# Mutating a minibinder against a molluscan EF-hand protein

The surface covered by the starting binder was largely helical, with aromatic and aliphatic side chains lying among charged ones and loops at its edges. It belonged to an EF-hand domain-containing protein from Mollusca, and the binder was an 84-residue miniprotein.

Target sequence: MARRKIPKEVQAVFDRYVSGTAKRLDEKEALDMLQTEFSLSADEAQIMFDSFDKDKNKIMSIWEFQQFYETAGSNATEAVKCFHDLDSDGSGKLDPEEARKGLEGMKTGTGRCLEEKEIDFFMKTASDDDGMLDIAMFVSLLHRLKLYKSPPPPKNVKCHVLGEK

Starting binder: GKKEKIEKFAKEIVKRIEEKEELEKEEFFEFLKELLEEMFEFFRENNLSEEDIIYFSKQLQKINPYLMYVYSYFDIAFYDYLQQ

The two are predicted to dock like this:
């Protein structure tokens, strides 16, 4: 069986950064791509690259890039922008309160708002030992929420959303 | 104690996942469903609290941080387990 087809948008981004005919990006090319296409800082791009460079070979295959793209979803740029807007001191990590604000605006895979217990659980499993989230952890957390399917909350429970309903 | 049992079981689970990484996607997810049932049995047999299950999840991540799709699937299932 041939490998799954690569979406045109993924292939187009990948091809802008590959040297020659290789089907791989070296670390420098991948970091350039992450910074340019997704507005990541150099440090954030390194964190993100390391989270997907499973072989530790300092090379990103088109398949690893597609996995990144599927994890972040079609809204990868929006997720990164959300992270930057929440990271008020520019430290590169969100504290629990900053992360909670981002999650309050999110919906489950069934389209309902998250409950406080859901936010607490997923933050605890996704964060580091100090409760902080870097860009890779935050993107992974958002991916979980897109996959998450749970029953609708009981009637008369109001959704928690950013700003207006 | 309980933490040592959790750490030992987490190592076993990660090792089994690593041994099956070459399965086709559908077979791999069926294998993960079987692992989930084993993990739920472990949670019940050892009376794991929510905090114990979070600790277990974090132990999986520490042992092999490159299985994030798997851990996303597991964390969702763990939350659903805790709600029953």
């Amino acid at each position: 069986m041939a490998r799954r087809k690569i979406p045109k948008e993924v292939q187009a981004v990948f091809d802008r950064y590959v040297s020659g005919t290789a089907k791989r990006l070296d670390e420098k090319e991948a970091l350039d791509m992450l910074q340019t296409e997704f507005s990541l800082s150099a440090d954030e791009a390194q964190i993100m690259f390391d989270s997907f460079d499973k072989d530790k070979n300092k090379i990103m295959s088109i398949w690893e890039f597609q996995q990144f793209y599927e994890t972040a979803g079609s809204n990868a740029t929006e997720a990164v922008k959300c992270f930057h807007d929440l990271d008020s001191d520019g430290s590169g990590k969100l504290d629990p309160e900053e992360a909670r604000k981002g999650l309050e605006g999110m919906k489950t895979g069934t389209g309902r708002c998250l409950e406080e217990k859901e936010i607490d659980f997923f933050m605890k499993t996704a964060s580091d030992d100090d409760g902080m989230l870097d860009i890779a952890m935050f993107v992974s957390l958002l991916h979980r929420l897109k996959l998450y399917k749970s029953p609708p909350p009981p009637k008369n429970v109001k959704c928690h959303v950013l700003g207006e309903k | 104690g309980k933490k040592e049992k959790i750490e030992k079981f987490a190592k076993e689970i990660v090792k089994r996942i690593e041994e099956k990484e070459e399965l086709e996607k559908e077979e791999f997810f069926e294998f993960l469903k079987e692992l989930l049932e084993e993990m739920f049995e472990f949670f019940r047999e050892n009376n794991l609290s929510e905090e114990d299950i979070i600790y277990f999840s974090k132990q999986l991540q520490k042992i092999n941080p490159y299985l994030m799709y798997v851990y996303s699937y597991f964390d969702i299932a763990f939350y659903d387990y805790l709600q029953q």

Binder helix 3 ran along target F121, K124 and T125 toward the loop holding S127 and D129. Helix 4 also met target F121, along with F122, R144, L147 and Y148, while the loop between these helices touched target K54 and K56.

All structures and changes in binding described here were predicted, not measured. Each design was made from the baseline, meaning the best design up to that point, and compared with it. Residues are the binder's unless identified as the target's.

## Design 1: E51D/K58L/F78V

Computationally, the binder carrying E51D/K58L/F78V bound far less favorably than the baseline. In helix 3, E51 had made no lasting contact and K58 had hydrogen-bonded to the target S127 backbone; F78 in helix 4 had grazed target F121. The variant could not be placed reliably, leaving the cause unresolved, and was dropped.

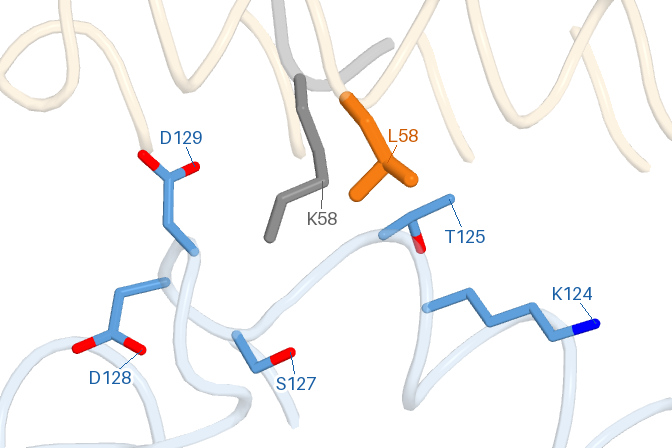
K58L near target S127, D128 and D129, with the old side chain in gray, the new one in orange and target residues in blue. These views use one predicted model apiece and draw its polar contacts as dashes; the text goes by what most predictions agree on, which may be fewer bonds.

## Design 2: E51Q/D75Y/I76E

With E51Q/D75Y/I76E, binding was expected to fall sharply, so the baseline stayed. In helix 4, D75 had formed a salt bridge with target R144, and I76 had nestled against target F122, R144, L147 and Y148. No dependable model of the new complex emerged. A carboxylate among those largely nonpolar neighbors was plausibly costly, though I76E was not tested alone.

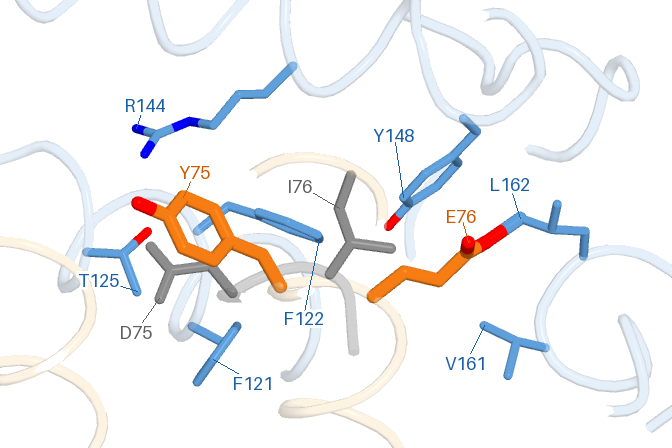
I76E and D75Y beside target F122, T125, R144 and Y148.

## Design 3: E12K/Q61R/D75A

Once E12K/Q61R/D75A was made, the predicted interaction strengthened, and this design became the baseline. Q61 in helix 3 had hydrogen-bonded to the target T125 backbone; the longer R61 bonded to the backbone of target A126 and S127 and lay against D128. Arginine's hydrogen-bond donors and positive charge probably suited this acidic loop.

A75 gave up the aspartate's bonds to target T125 and R144 and rested on target F122. The binder shifted, and K62 lost its salt bridge to target D129. Position 12 in helix 1 stayed outside the interface. The individual contributions could not be separated.

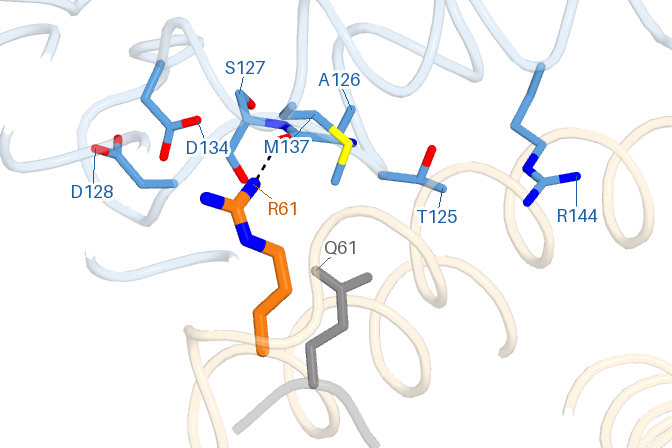
Q61R beside target T125, A126, S127 and D128.

## Design 4: E24R/I54Y/A75G

Relative to the baseline, E24R/I54Y/A75G made a much poorer predicted binder and was discarded. Loop residue E24 had lacked a stable partner, I54 in helix 3 had fitted against target F121, K124 and T125, and A75 had touched target F122. Tyrosine may have been too bulky, and glycine may have loosened helix 4, but there was no reliable arrangement to inspect.

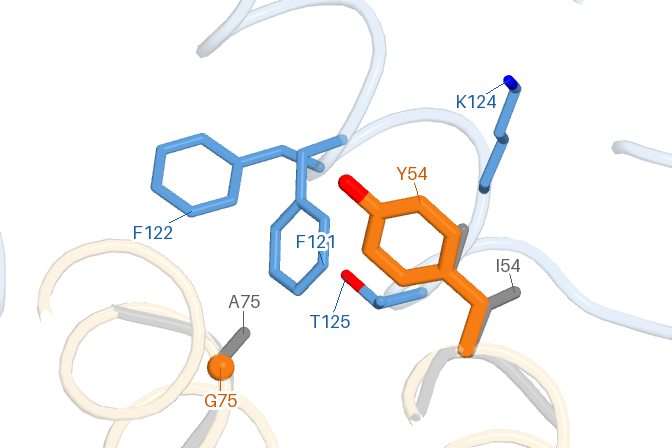
I54Y and A75G, with the variant overlaid on the earlier design's pose, near target F121, F122, K124 and T125.

## Design 5: E24M/F78Q/D80E

In the calculation, the binder carrying E24M/F78Q/D80E bound less well than the baseline, which was retained. Q78 still met target F121, but a polar amide was probably a poorer partner for that ring than phenylalanine. Further along helix 4, E80 touched target Y148 without the hydrogen bond D80 had made. M24 found no partner, and Q83 lost its hydrogen bond to target K117 as the binder moved.

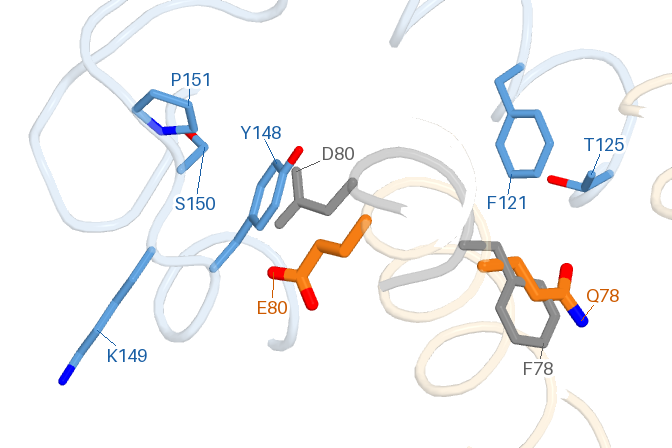
D80E and F78Q near target F121 and Y148.

## Design 6: S72N/Y79F

For the S72N/Y79F variant, binding was expected to increase, and both helix 4 mutations were carried forward. S72 had rested against target S140 and L141, whereas the N72 amide could both donate and accept hydrogen bonds, and the residue bonded to target S140 and R144. F79 kept the tyrosine's contacts with target K117, E118 and F121 and added Y148 and P153 as the binder resettled. Better polar pairing, a closer fit without the hydroxyl, or both could account for the gain.

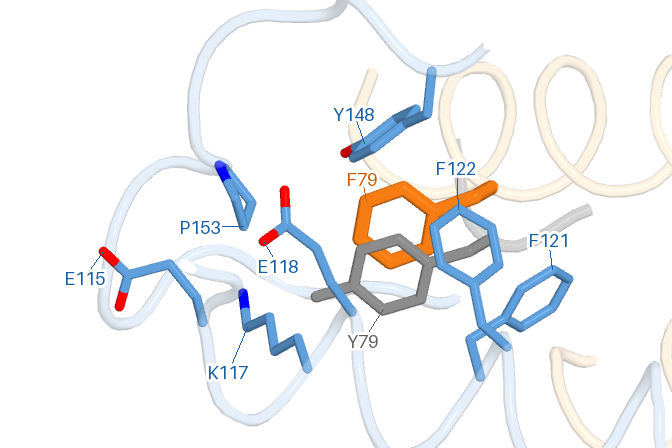
Y79F among target K117, E118, F121, Y148 and P153.

## Design 7: E50Q/E51A

Making E50Q/E51A weakened the modelled interaction, and the pair was not kept. Both mutations removed negative charge from helix 3, yet Q50 still lay on target F121 and position 51 remained unengaged. The binder shifted and F79 lost target P153, but the contacts at the mutated positions offered no explanation.

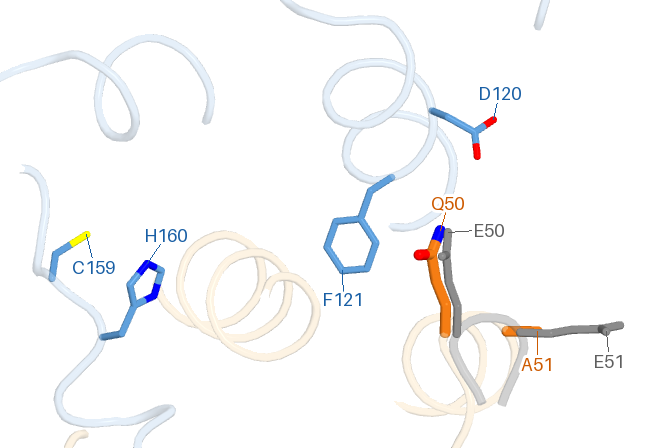
E50Q and E51A near target D120 and F121.

## Design 8: S49M/K58L

S49M/K58L gave a binder predicted to be roughly equivalent to the baseline, which stayed in place. Loop position 49 had no regular contact before or after. L58 exchanged the lysine's hydrogen bond to the target D128 backbone for packing against target T125, perhaps an even trade. Its tolerance here suggested that K58L alone did not explain design 1, although the baseline differed.

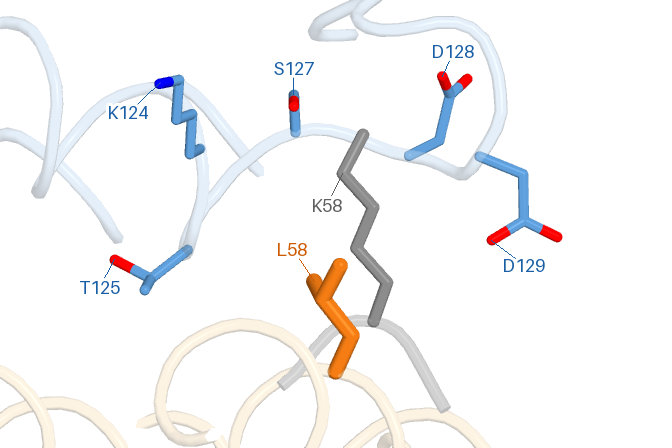
K58L beside target T125, S127 and D128.

## Design 9: Y66F/F79H/D80E

Computationally, the Y66F/F79H/D80E binder compared very unfavorably with the baseline and was dropped. Loop residue F66 kept the tyrosine's neighbors and added target F52, and E80 preserved the hydrogen bond to target S150. H79 gained a hydrogen bond to target Y148 but lost target K117 and P153. Its smaller, more polar ring may have filled the site poorly, though these modest changes did not fully explain so large a decline.

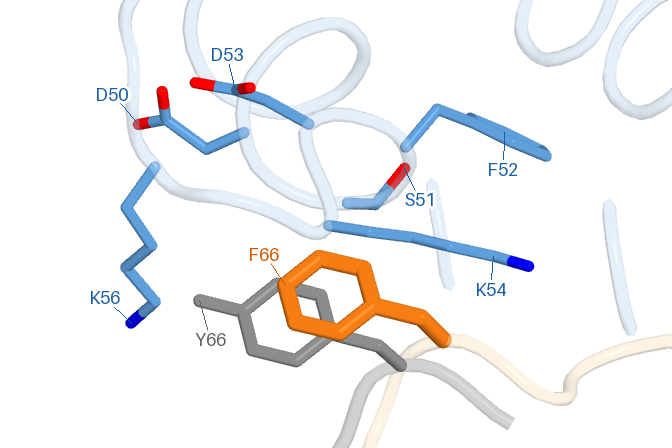
Y66F against target S51, F52, D53, K54 and K56.

## Design 10: E24Y/L48Y/K62S

With E24Y/L48Y/K62S, binding was expected to decrease, leaving the baseline unchanged. Y24 lost the glutamate's contact with target M1, S62 in helix 3 lost the lysine's faint contact with target D129, and loop position 48 stayed free. The binder also moved, separating F79 from target P153 and breaking the bond between D80 and target S150, so part of the cost may have been indirect.

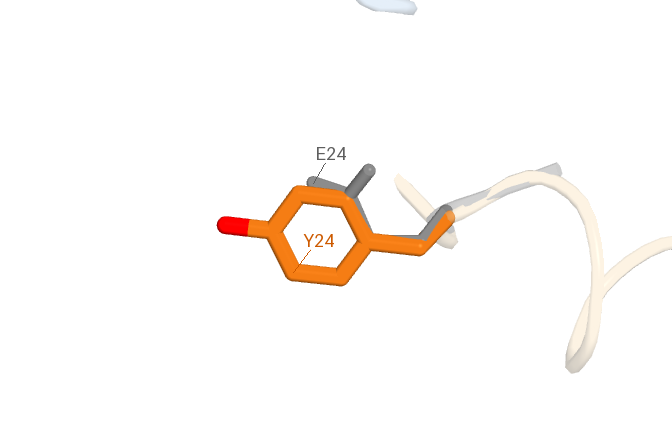
E24Y, with the old binder overlaid on the new pose and no target residue near enough to draw.

## Design 11: K62F/I76T

Once K62F/I76T was introduced, the predicted interaction was severely undermined, and neither mutation was kept. In the shifted complex, F62 made a backbone hydrogen bond to target K54 instead of brushing target D129. T76 retained target F122, R144 and Y148 but no longer reached L147. Together with design 2, this suggested that position 76 needed nonpolar bulk, although both tests included other mutations.

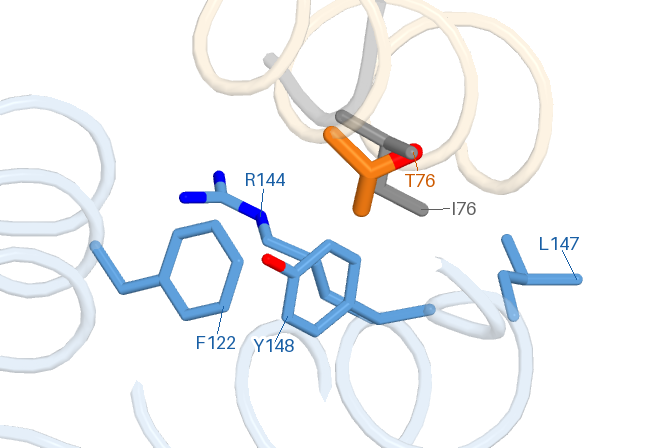
I76T among target F122, R144, L147 and Y148.

## Design 12: K25E/L48N/Y69S

Relative to the baseline, K25E/L48N/Y69S made a better predicted binder, which became the new baseline. K25 in helix 2 had sat near the likewise positive target R4; E25 removed that pairing without forming a stable contact. N48 stayed off the interface. In helix 4, Y69 had leaned on target H143, whereas the small S69 only skimmed target Q67, E70 and H143.

The binder repositioned, and I17 and K20 formed backbone-to-backbone hydrogen bonds with target A2. Less repulsion, less bulk or both may have let the target's N-terminus approach.

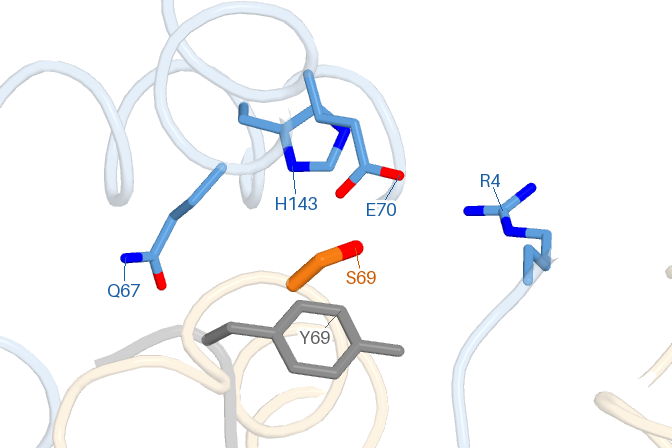
Y69S near target R4, Q67, E70 and H143.

## Design 13: R61F/A75D

The binder carrying R61F/A75D was computed to bind far worse than the baseline and was set aside. R61 had hydrogen-bonded to the backbone of target T125 and S127; F61, with no side-chain donor, merely grazed target R144. D75 added a salt bridge to the alanine's contact with target R144, but the binder shifted and I17 and K20 released target A2. The restored salt bridge evidently did not make up for the other changes.

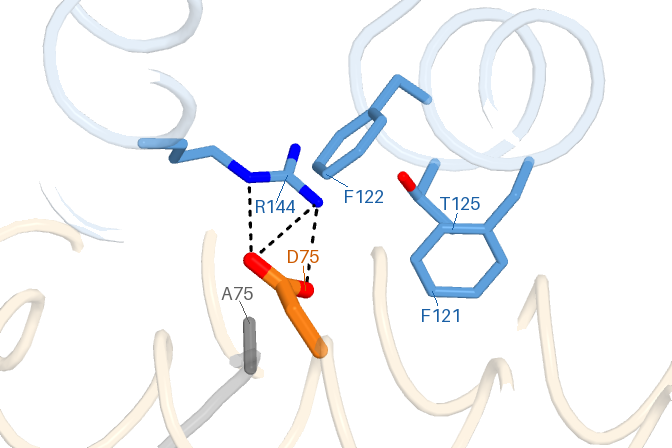
A75D beside target F121, F122, T125 and R144.

## Design 14: K62R/S69Y/N72H

For K62R/S69Y/N72H, binding was expected to decline, so the baseline held. R62 lost the salt bridge that K62 made with target D129 in this baseline. Y69 reached target A2, R3 and Q67, while H72 still bonded to target S140 and R144 but no longer to the S140 backbone. L23 also lost its backbone pairing with target K5. The lost polar bonds may have outweighed what the larger rings added.

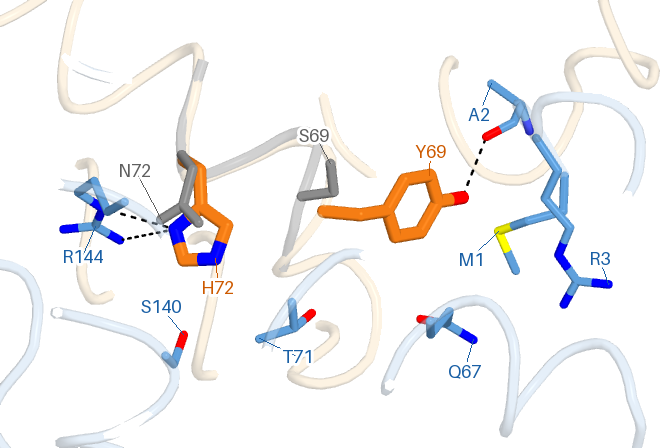
N72H and S69Y near target A2, R3, Q67, S140 and R144.

## Design 15: E21K/E25I/R61Q

Making E21K/E25I/R61Q greatly weakened the modelled interaction, and the design was discarded. Loop position 21 swapped marginal contact with target M1 and A2 for marginal contact with target K54, and position 25 remained unengaged. Q61 kept the hydrogen bond to the target T125 backbone but lost the one to target S127. The shorter, neutral side chain may have contributed, as may the shift that parted I17 and K20 from target A2.

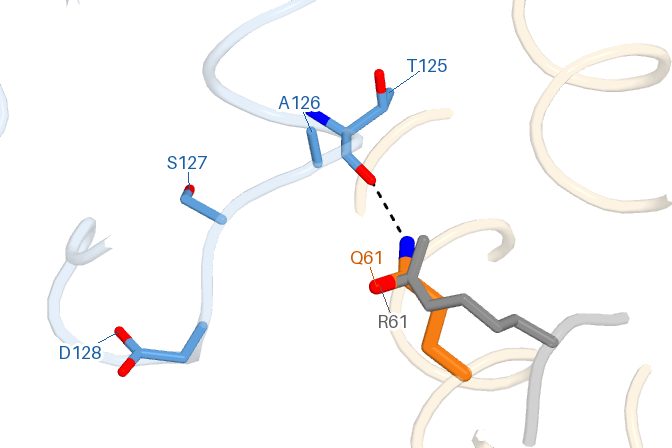
R61Q beside target T125, A126, S127 and D128.

## Design 16: E18D/R61E

Against the baseline, E18D/R61E made a far poorer predicted binder and was not retained. E18 in helix 1 had paired backbone to backbone with target M1, and R61 had held the backbone of target T125 and S127. The new complex was too uncertain to read. Glutamate cannot donate hydrogen bonds to backbone carbonyls, and E61 was plausibly also repelled by target D128 and D129.

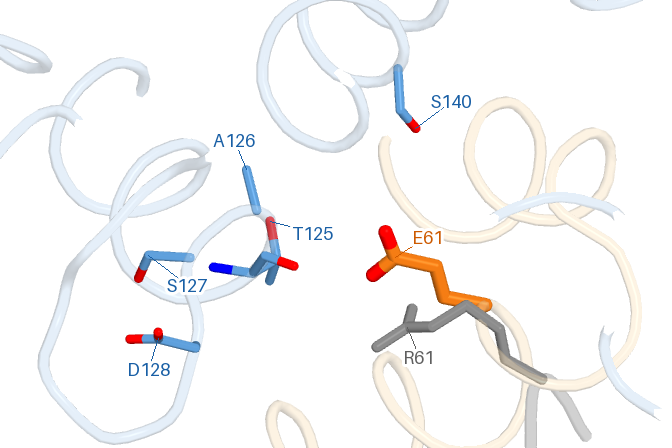
R61E near target T125, S127 and D128.

## Design 17: E18R/F79L

Computationally, the binder carrying E18R/F79L bound less favorably, and the baseline stood. R18 lost the backbone bond to target M1, and I17 and K20 left target A2 as the binder shifted. L79 kept target E118, F121 and Y148 and gained F122, but lost K117 and P153, as histidine had. Leucine may have lacked the phenyl ring's reach, though the rearranged target N-terminus offered another explanation.

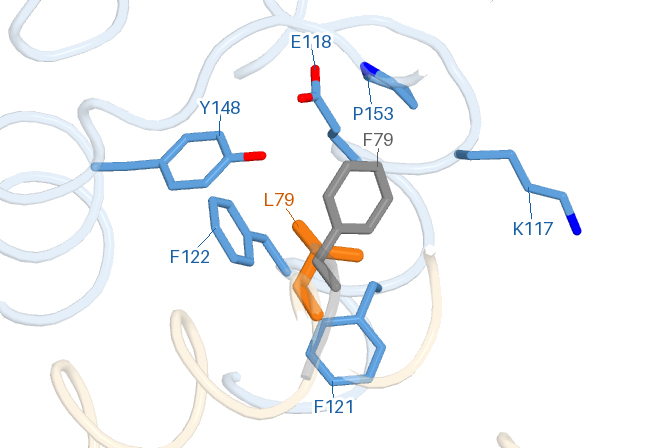
F79L among target K117, E118, F121, F122, Y148 and P153.

## The final design and what the target wants

Design 12 was the best overall and was predicted to bind far better than the starting binder, with a confidently modelled interface. It carried E12K/K25E/L48N/Q61R/Y69S/S72N/D75A/Y79F.

Final binder: GKKEKIEKFAKKIVKRIEEKEELEEEEFFEFLKELLEEMFEFFRENNNSEEDIIYFSKQLRKINPYLMSVYNYFAIAFFDYLQQ

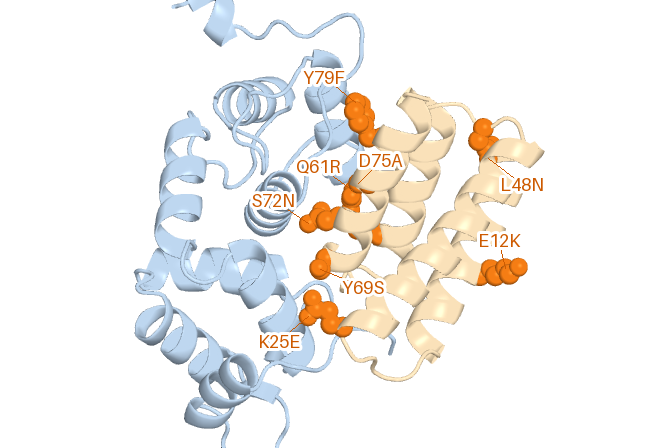
The whole final complex, with the target in pale blue, the binder in pale orange and side chains that differ from the start as orange spheres.

Because mutations always came in groups, the preferences at single positions remained inferences. On helix 4, the predictions favored a nonpolar center: isoleucine at 76 against target L147 and Y148, phenylalanine at 79 spanning target K117, F121 and P153, and phenylalanine at 78, which joined I54 and L82 around target F121. Beside it, they favored alanine at 75 and an asparagine at 72 that hydrogen-bonded to target S140 and R144.

On helix 3, they favored arginine at 61, donating hydrogen bonds to the backbone of target T125 and S127, and lysine at 62 near target D129. Glutamate at 25 and a small serine at 69 accompanied backbone pairing with the target's N-terminus. K12 and N48 made no lasting target contacts and may simply have been carried along.

The predictions disfavored designs that replaced R61, put polar residues at 76 or 78, shrank F79, enlarged I54, or had aspartate, glycine or tyrosine at 75. An added salt bridge or hydrogen bond did not ensure better predicted binding when established contacts were lost in the same design.